The target was a DsrE family protein from the archaeal family Sulfolobaceae. Its site was a mostly helical surface with adjoining loops, where hydrophobic side chains lay among charged and polar ones.

Target sequence: MKVVVQISDKDKVQQSIKSVINLLNELKDELEEVEVVFHQSAIFATIDKNILEPLYRDKVNVVACKNSMIAQKITDDMLAEKVKIVNSGVAEIVRKQKEGWIYLRL

The binder was a 117-residue nanobody (VHH), which started as: QLQLVESGGGLVQAGGSLRLSCTASGSTVLAGWFRQGPGKEREFVAVIDWETGGTYYVDSVKGRFTISRDNAKNTLYLQMNSLKSEDTAVYYCAASLIATGRAVPYWGKGTRVTVSS

Predicted starting complex, target first:
């Protein structure tokens, strides 16, 4: 199964990342891929390698919303490594659900 | 063109303090500090929204480091207290400005901080 995760609130980032790790540990081989989309105020996690490091795993793709980056004045050069960019975080989540991904809002 | 010049690095004993400065030659909307330790990738330290004064810090420096600005001198500061050996790095000033709906990055040359155990 494939899961797309939405993280939108800076105050919940560390808690939400722990939840993703728990999901990976619990589902194991049932879980083929996880995409974690950071947007809104949570976008600051994408410049902070120390926050993102637990997500540096083979099954996990970290994604930043470009619209949120612009609103928070974050440049591509400021992103931590292994962060992919999409224009709109909400559109990415809609596309993944259309492709059959399970949606999880954290 | 926006240019950034860092200063204030040096050798300090653990528990000591340093203040880094970064002088900008133009306007900016977000400014901050990143660092690269020996054999490590560049990592985020602190940013300030130049217009609002809002700040954000990496957890490992909260309570020890303070980012601030002086608008009259167009200068960004990073006050570093209670320094630890893990803070040893080259510290880079970074800034952005908005041009044509995009955030455009600028980076300084870096200043070295060495914290002796």
């Amino acid at each position: 199964m494939k899961v797309v995760v939405q993280i939108s609130d800076k105050d919940k980032v560390q808690q939400s990342i722990k939840s993703v790790i728990n999901l990976l540990n619990e589902l194991k081989d049932e879980l083929e891929e996880v995409e974690v989309v950071f947007h809104q105020s949570a976008i600051f996690a994408t410049i902070d390698k120390n926050i993102l490091e637990p997500l540096y795993r083979d099954k996990v793709n970290v994604v930043a919303c470009k619209n949120s980056m612009i609103a928070q004045k974050i440049t591509d050069d400021m992103l931590a490594e292994k962060v992919k960019i999409v224009n709109s975080g909400v559109a990415e989540i809609v596309r993944k659900q259309k492709e059959g991904w399970i949606y999880l809002r954290l | 063109q926006l240019q950034l010049v860092e200063s204030g690095g040096g050798l300090v004993q653990a528990g000591g303090s340093l203040r880094l400065s970064c002088t900008a030659s133009g306007s900016t909307v977000l400014a901050g500090w990143f660092r690269q330790g020996p054999g490590k990738e560049r990592e985020f330290v602190a940013v300030i929204d130049w217009e609002t004064g809002g700040t954000y810090y990496v957890d490992s420096v909260k309570g020890r480091f303070t980012i601030s600005r002086d608008n009259a001198k167009n200068t960004l500061y990073l006050q570093m207290n209670s320094l630890k050996s893990e803070d040893t790095a080259v510290y880079y000033c970074a800034a952005s400005l908005i041009a044509t709906g995009r955030a455009v990055p600028y980076w300084g040359k870096g200043t070295r901080v060495t914290v002796s155990s």

All structures here were modeled and all outcomes computed, so read every effect on binding as a prediction. Numbering is sequential along each chain and follows no antibody scheme.

In the starting model, binder V29, L30, D49, E51, S96 and A103 gathered around the target's loop residue K73. Binder V47 and Y56 lay against target F44, while binder R42, P105 and W107 met target D77. Each design below was made from, and compared with, the best one up to that point, which I call the template.

The first design changed L to E at position 30, where the leucine had rested against target K73, I74 and M78. Predicted affinity decreased sharply, and the leucine stayed. The variant could not be placed on the target with confidence, but a likely reason for the loss was the cost of burying a carboxylate beside isoleucine and methionine.

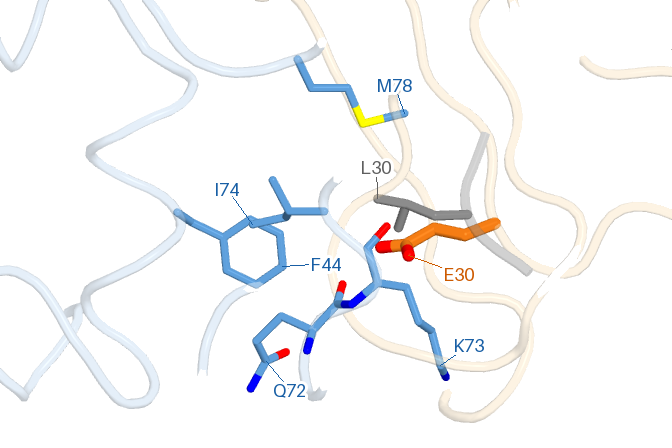
L to E at position 30, laid onto the template's pose near target F44, K73, I74 and M78, with the old side chain gray, the new one orange and target residues blue. Each close-up shows one of several predicted models, with close polar atoms joined by dashes; the text goes by what most predictions agree on, which may be fewer bonds.

Next came P to Y at position 105, a CDR3 residue that lay against target T75 and D77. This was predicted to destabilize the complex severely and was dropped. No reliable pose emerged, so I could only infer that the aromatic ring needed more room than the target left there.

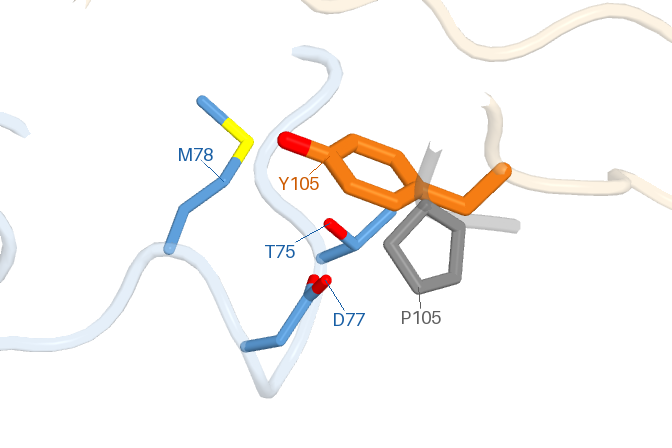
P to Y at position 105, with target T75, D77 and M78.

The same proline, with its contacts to target T75 and D77, was replaced in P to K at position 105. The design was predicted to bind far more weakly, leaving the template unchanged. Its placement was also uncertain. Lysine could in principle have paired with target D77, but its length may have mattered more than its charge.

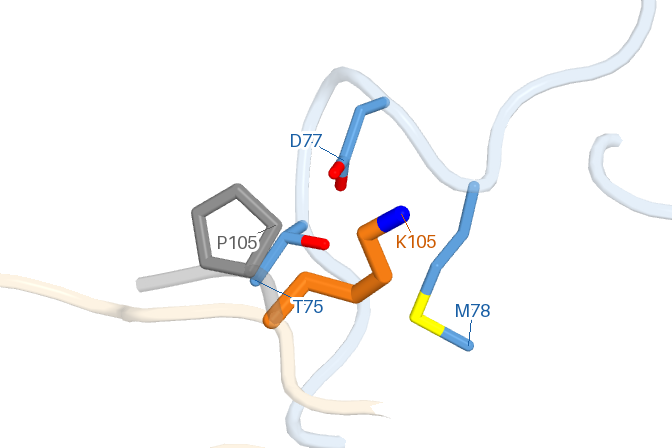
P to K at position 105, beside target T75, D77 and M78.

P to G at position 105 removed the proline ring from target T75 and D77. Predicted affinity increased, and this design became the template. The glycine only grazed target T75, while binder V47 gained a contact with target I47. Given the tyrosine and lysine results, less bulk or a freer backbone probably let the nanobody settle more comfortably.

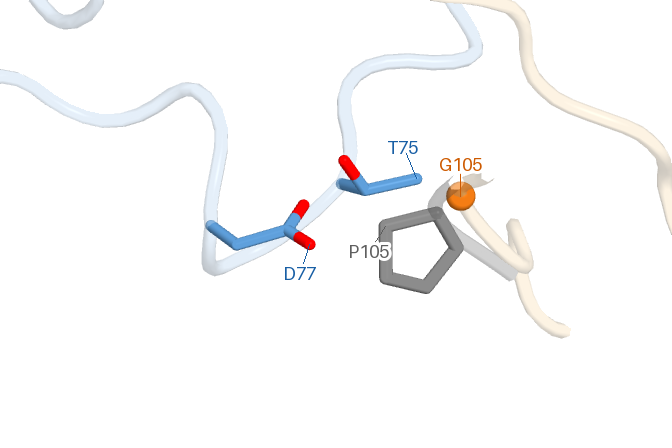
P to G at position 105, with target T75 and D77.

Two substitutions then came together, E to M at position 51 and S to T at position 96. In the new template, binder E51 only brushed target K73, and binder S96 hydrogen-bonded to that lysine's backbone. Predicted affinity was lower, so neither was kept. The methionine found no steady partner, while the threonine retained the hydrogen bond and also pressed against the lysine. However, target K73 lost its salt bridge to binder D49 and its contact with binder A103. That disturbance may have been the cost, though it could not be assigned to either substitution alone.

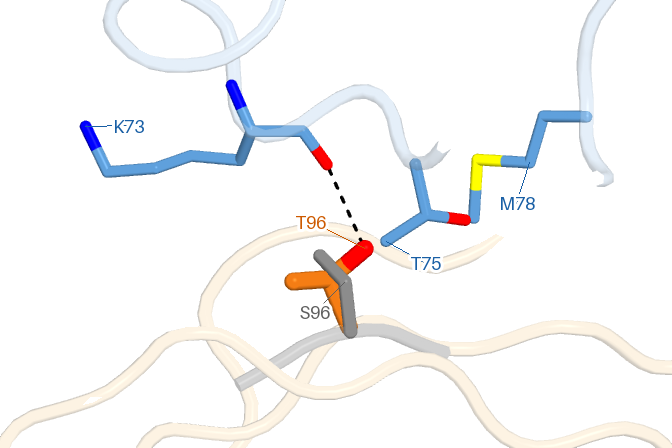
S to T at position 96, near target K73, T75 and M78.

A to L at position 103 enlarged a CDR3 side chain that had touched only target K73. It was predicted to stabilize the complex and was carried forward. The leucine lay along target K73, I74 and T75, presumably covering nonpolar surface that a methyl group could not reach.

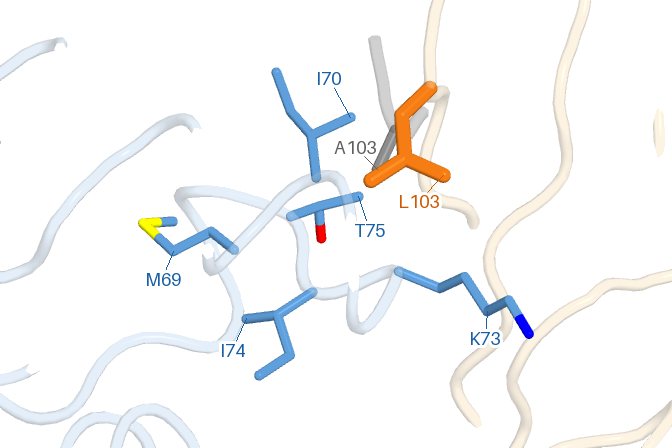
A to L at position 103, with target I70, K73, I74 and T75.

The next design combined V to L at position 29 with L to A at position 97. The valine had leaned on target K73, and the leucine had no steady target contact. The pair was predicted to bind more tightly, and both entered the template. Binder L29 still met target K73, and binder A97 made no lasting contact. Meanwhile binder L30 traded target M78 for target F44, and binder L103 let go of target I74. A small repacking could have explained the gain, but neither substitution was tested alone.

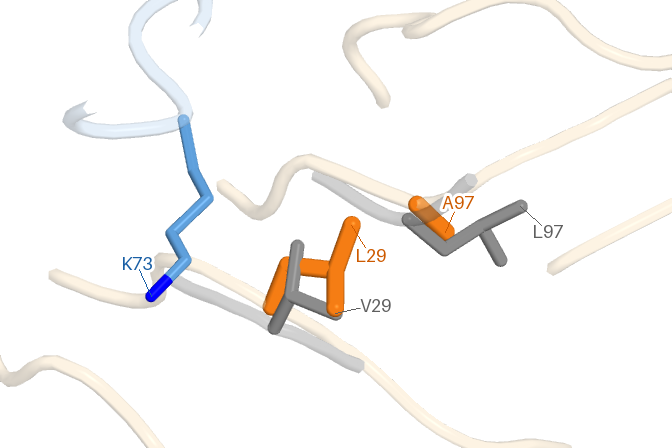
V to L at position 29 and L to A at position 97, with target K73.

L to E at position 30 was then tried on this template, where the leucine touched target F44, K73 and I74. Predicted affinity was far lower, and the substitution was discarded. The glutamate merely skimmed those residues and target Q72. Having a lysine nearby apparently did not compensate for the lost hydrophobic packing.

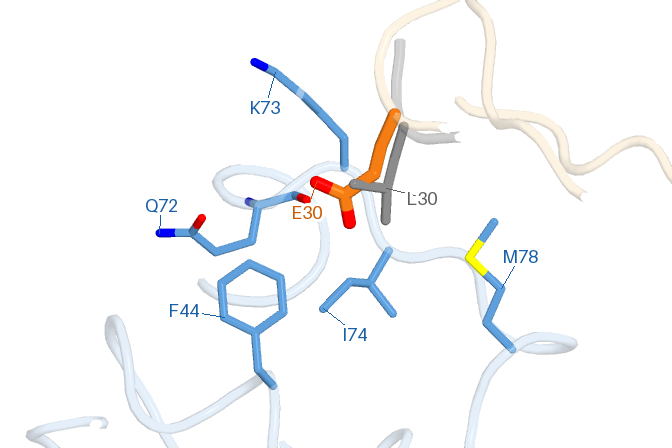
L to E at position 30, among target F44, Q72, K73 and I74.

L to Y at position 30 put an aromatic ring in the leucine's place against target F44, K73 and I74. It was predicted to destabilize the complex greatly and was not kept. The tyrosine reached target F44, Q72 and K73 but missed I74, suggesting that a long, flat side chain fitted this spot less well than a branched one.

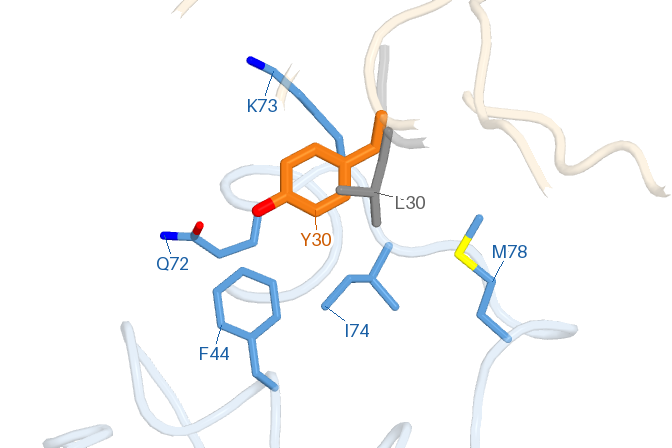
L to Y at position 30, with target F44, Q72, K73 and I74.

With A to V at position 95, the substitution fell on a residue in only glancing contact with target M78. Predicted affinity was essentially unchanged, and the template retained alanine. The valine touched that methionine just as lightly, so its extra methyl groups seemed to bury little.

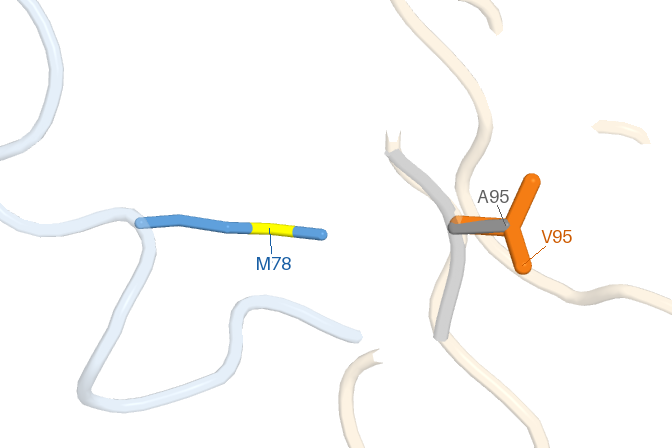
A to V at position 95, beside target M78.

Another design changed L to R at position 30, again replacing the leucine that met target F44, K73 and I74. Predicted affinity decreased, though less than with glutamate or tyrosine, and leucine remained. The arginine held on to target F44 and K73 and hydrogen-bonded to the backbone of target Q72. It lost target I74, however, and binder V47 came away from target F44. Its flexible hydrocarbon stem probably stood in for part of the leucine.

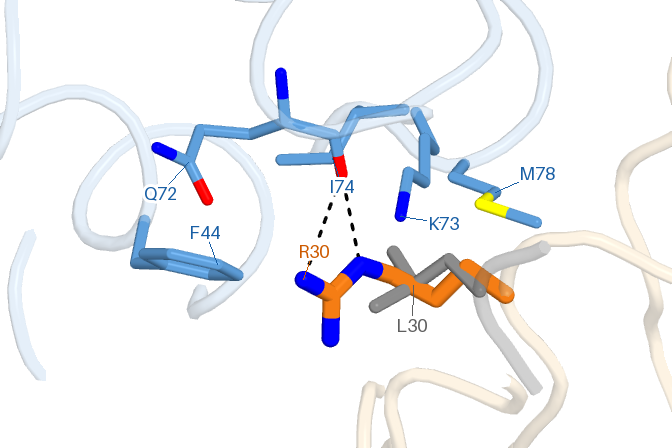
L to R at position 30, near target F44, Q72, K73 and I74.

L to F at position 103 was paired with G to S at position 105. The leucine had covered target K73 and T75, and the glycine had lightly touched target T75 and D77. This design was predicted to bind more weakly and was set aside. Yet the phenylalanine spread over target I70, K73, I74 and T75, the serine met target T75 and hydrogen-bonded to target D77, and binder E51 formed a salt bridge with target K73. Binder L30 did lose target F44, which may have mattered, but the contacts did not clearly explain the result.

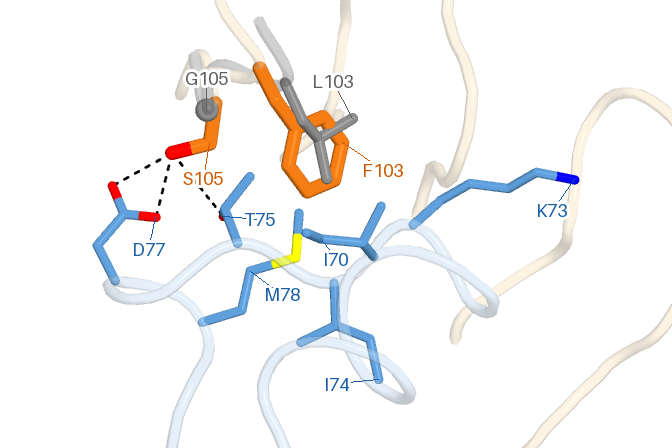
L to F at position 103 and G to S at position 105, with target I70, K73, I74, T75 and D77.

L to P at position 30 exchanged the side chain lying on target F44, K73 and I74 for a short ring. Predicted affinity decreased steeply, so the template stood. The proline made no steady target contact. Binder L29 and D49 both separated from target K73, breaking the salt bridge, although binder L103 picked up target I70. Proline's constrained backbone may have displaced its neighbors as well as removing the leucine's packing.

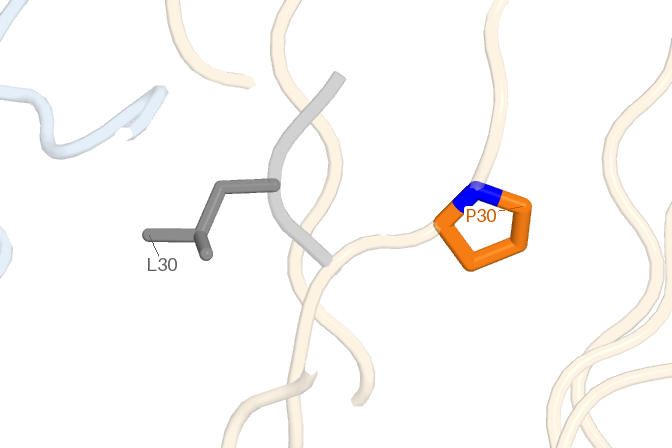
L to P at position 30, with the template binder laid onto the variant's pose.

L to V at position 30 came with L to S at position 103, shortening two leucines that together touched target F44, K73, I74 and T75. The combination was predicted to bind much more weakly and went no further. The model gave no dependable pose. Loss of hydrophobic cover around target K73 was a plausible cause, with each substitution's share unknown.

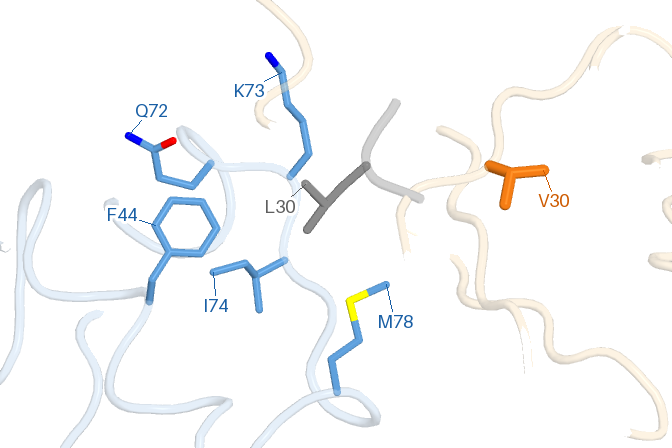
L to V at position 30, laid onto the template's pose near target F44, K73 and I74.

Another pair was Y to A at position 56 and A to F at position 95. The tyrosine had rested on target F44, and the alanine had grazed target M78. Together they were predicted to destabilize the complex, and neither was adopted. Binder A56 had no steady contact, and binder F95 scarcely reached target M78. Binder L30 and V47 also lost target F44, and binder D49 no longer packed against target K73. This pointed to a loosened cluster around target F44, although the added bulk at position 95 could have contributed.

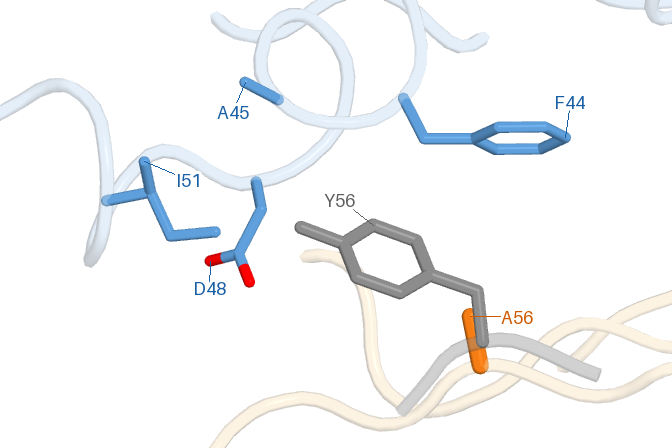
Y to A at position 56, with target F44, A45, D48 and I51.

L to I at position 103 moved the branch point of the side chain on target K73 and T75. Predicted affinity stayed about level, and leucine was retained. The isoleucine contacted target I70 instead, and binder D49 lost its packing against target K73. A medium aliphatic residue apparently had more than one useful way to sit here.

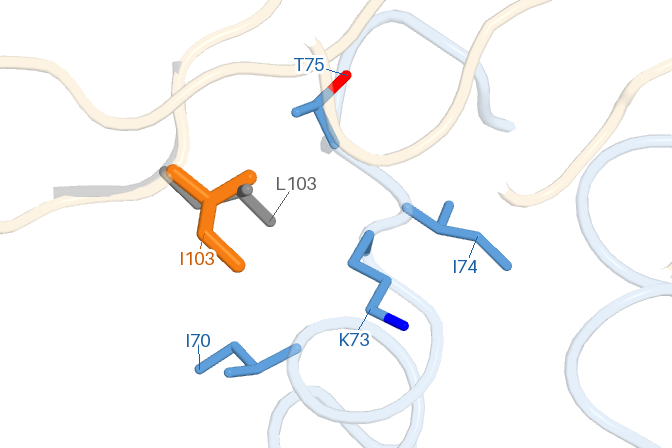
L to I at position 103, near target I70, K73, I74 and T75.

Y to V at position 56 replaced the ring that lay against target F44. There was no appreciable change in predicted affinity, and the template kept tyrosine. Valine preserved the contact, which suggested that nonpolar packing was enough without an aromatic ring.

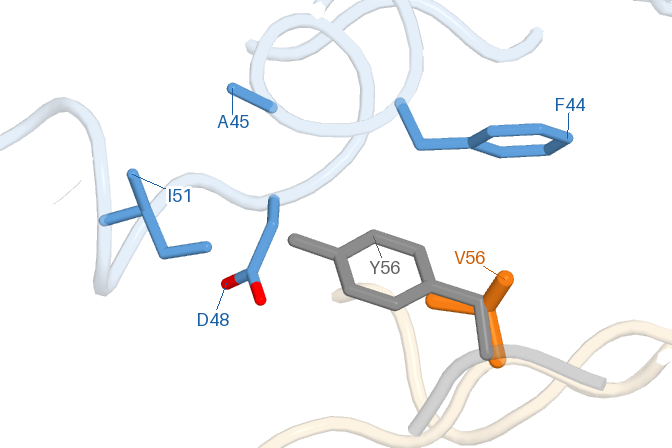
Y to V at position 56, beside target F44, A45, D48 and I51.

L to D at position 29 was combined with L to Y at position 30. Both leucines had touched target K73, and the second also target F44 and I74. Predicted affinity was much lower, and the pair was rejected. The aspartate packed against target K73 and formed a salt bridge with it, while the tyrosine had no steady contact. Binder D49 gave up that lysine for target F44, binder W50 met target Q72 and K73, and binder E43 lost its hydrogen bond to target N50. The new salt bridge thus seemed only to replace an old one. Tyrosine alone had already caused a large predicted loss, so the aspartate's effect remained unclear.

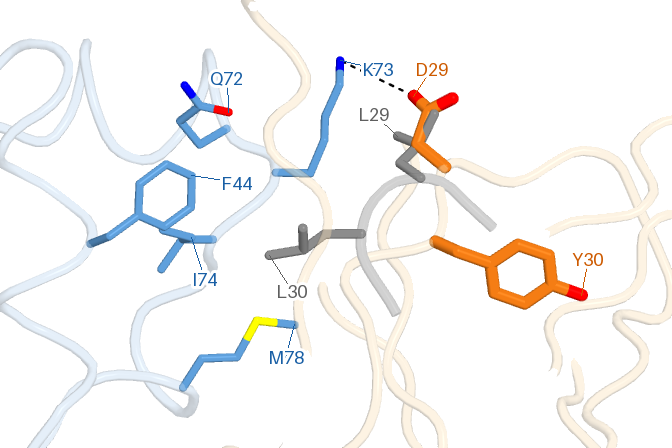
L to D at position 29 and L to Y at position 30, with target F44, Q72, K73 and I74.

The best design overall carried V to L at position 29, L to A at position 97, A to L at position 103 and P to G at position 105. It had a confidently modeled interface and was predicted to bind far more tightly than the start.

Its sequence was: QLQLVESGGGLVQAGGSLRLSCTASGSTLLAGWFRQGPGKEREFVAVIDWETGGTYYVDSVKGRFTISRDNAKNTLYLQMNSLKSEDTAVYYCAASAIATGRLVGYWGKGTRVTVSS

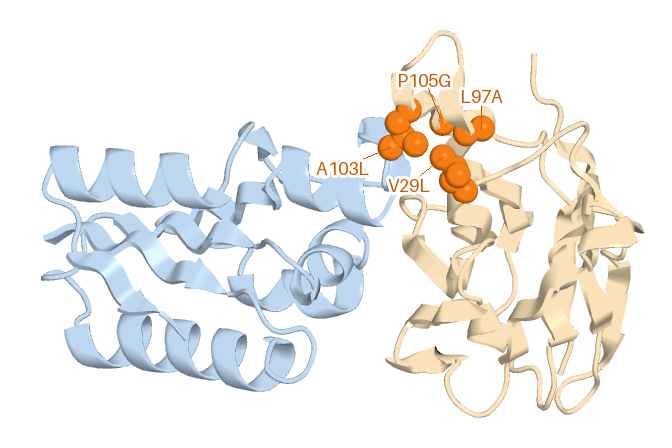
The whole final complex, with the target pale blue, the binder pale orange and the side chains that differ from the start as orange spheres.

Overall, the predictions favored a binder that surrounded target K73 and covered the hydrophobic surface at target F44 and I74. Leucine at binder position 30 touched all three and outranked every replacement tried. Around the lysine, the best model also placed binder L29, a salt bridge from binder D49 and a hydrogen bond from binder S96 to the target backbone. Position 103 suited leucine or isoleucine, position 56 accepted tyrosine or valine against target F44, and position 105 did best as glycine. Binder F34, F44, V47 and W107 added packing, and binder R42, E43, D59 and W107 added hydrogen bonds, though none of these was varied.

The predictions disfavored a charge, tyrosine or proline at position 30 and large side chains at position 105. They also argued against combinations that added contacts while loosening the existing ones around target K73 or F44.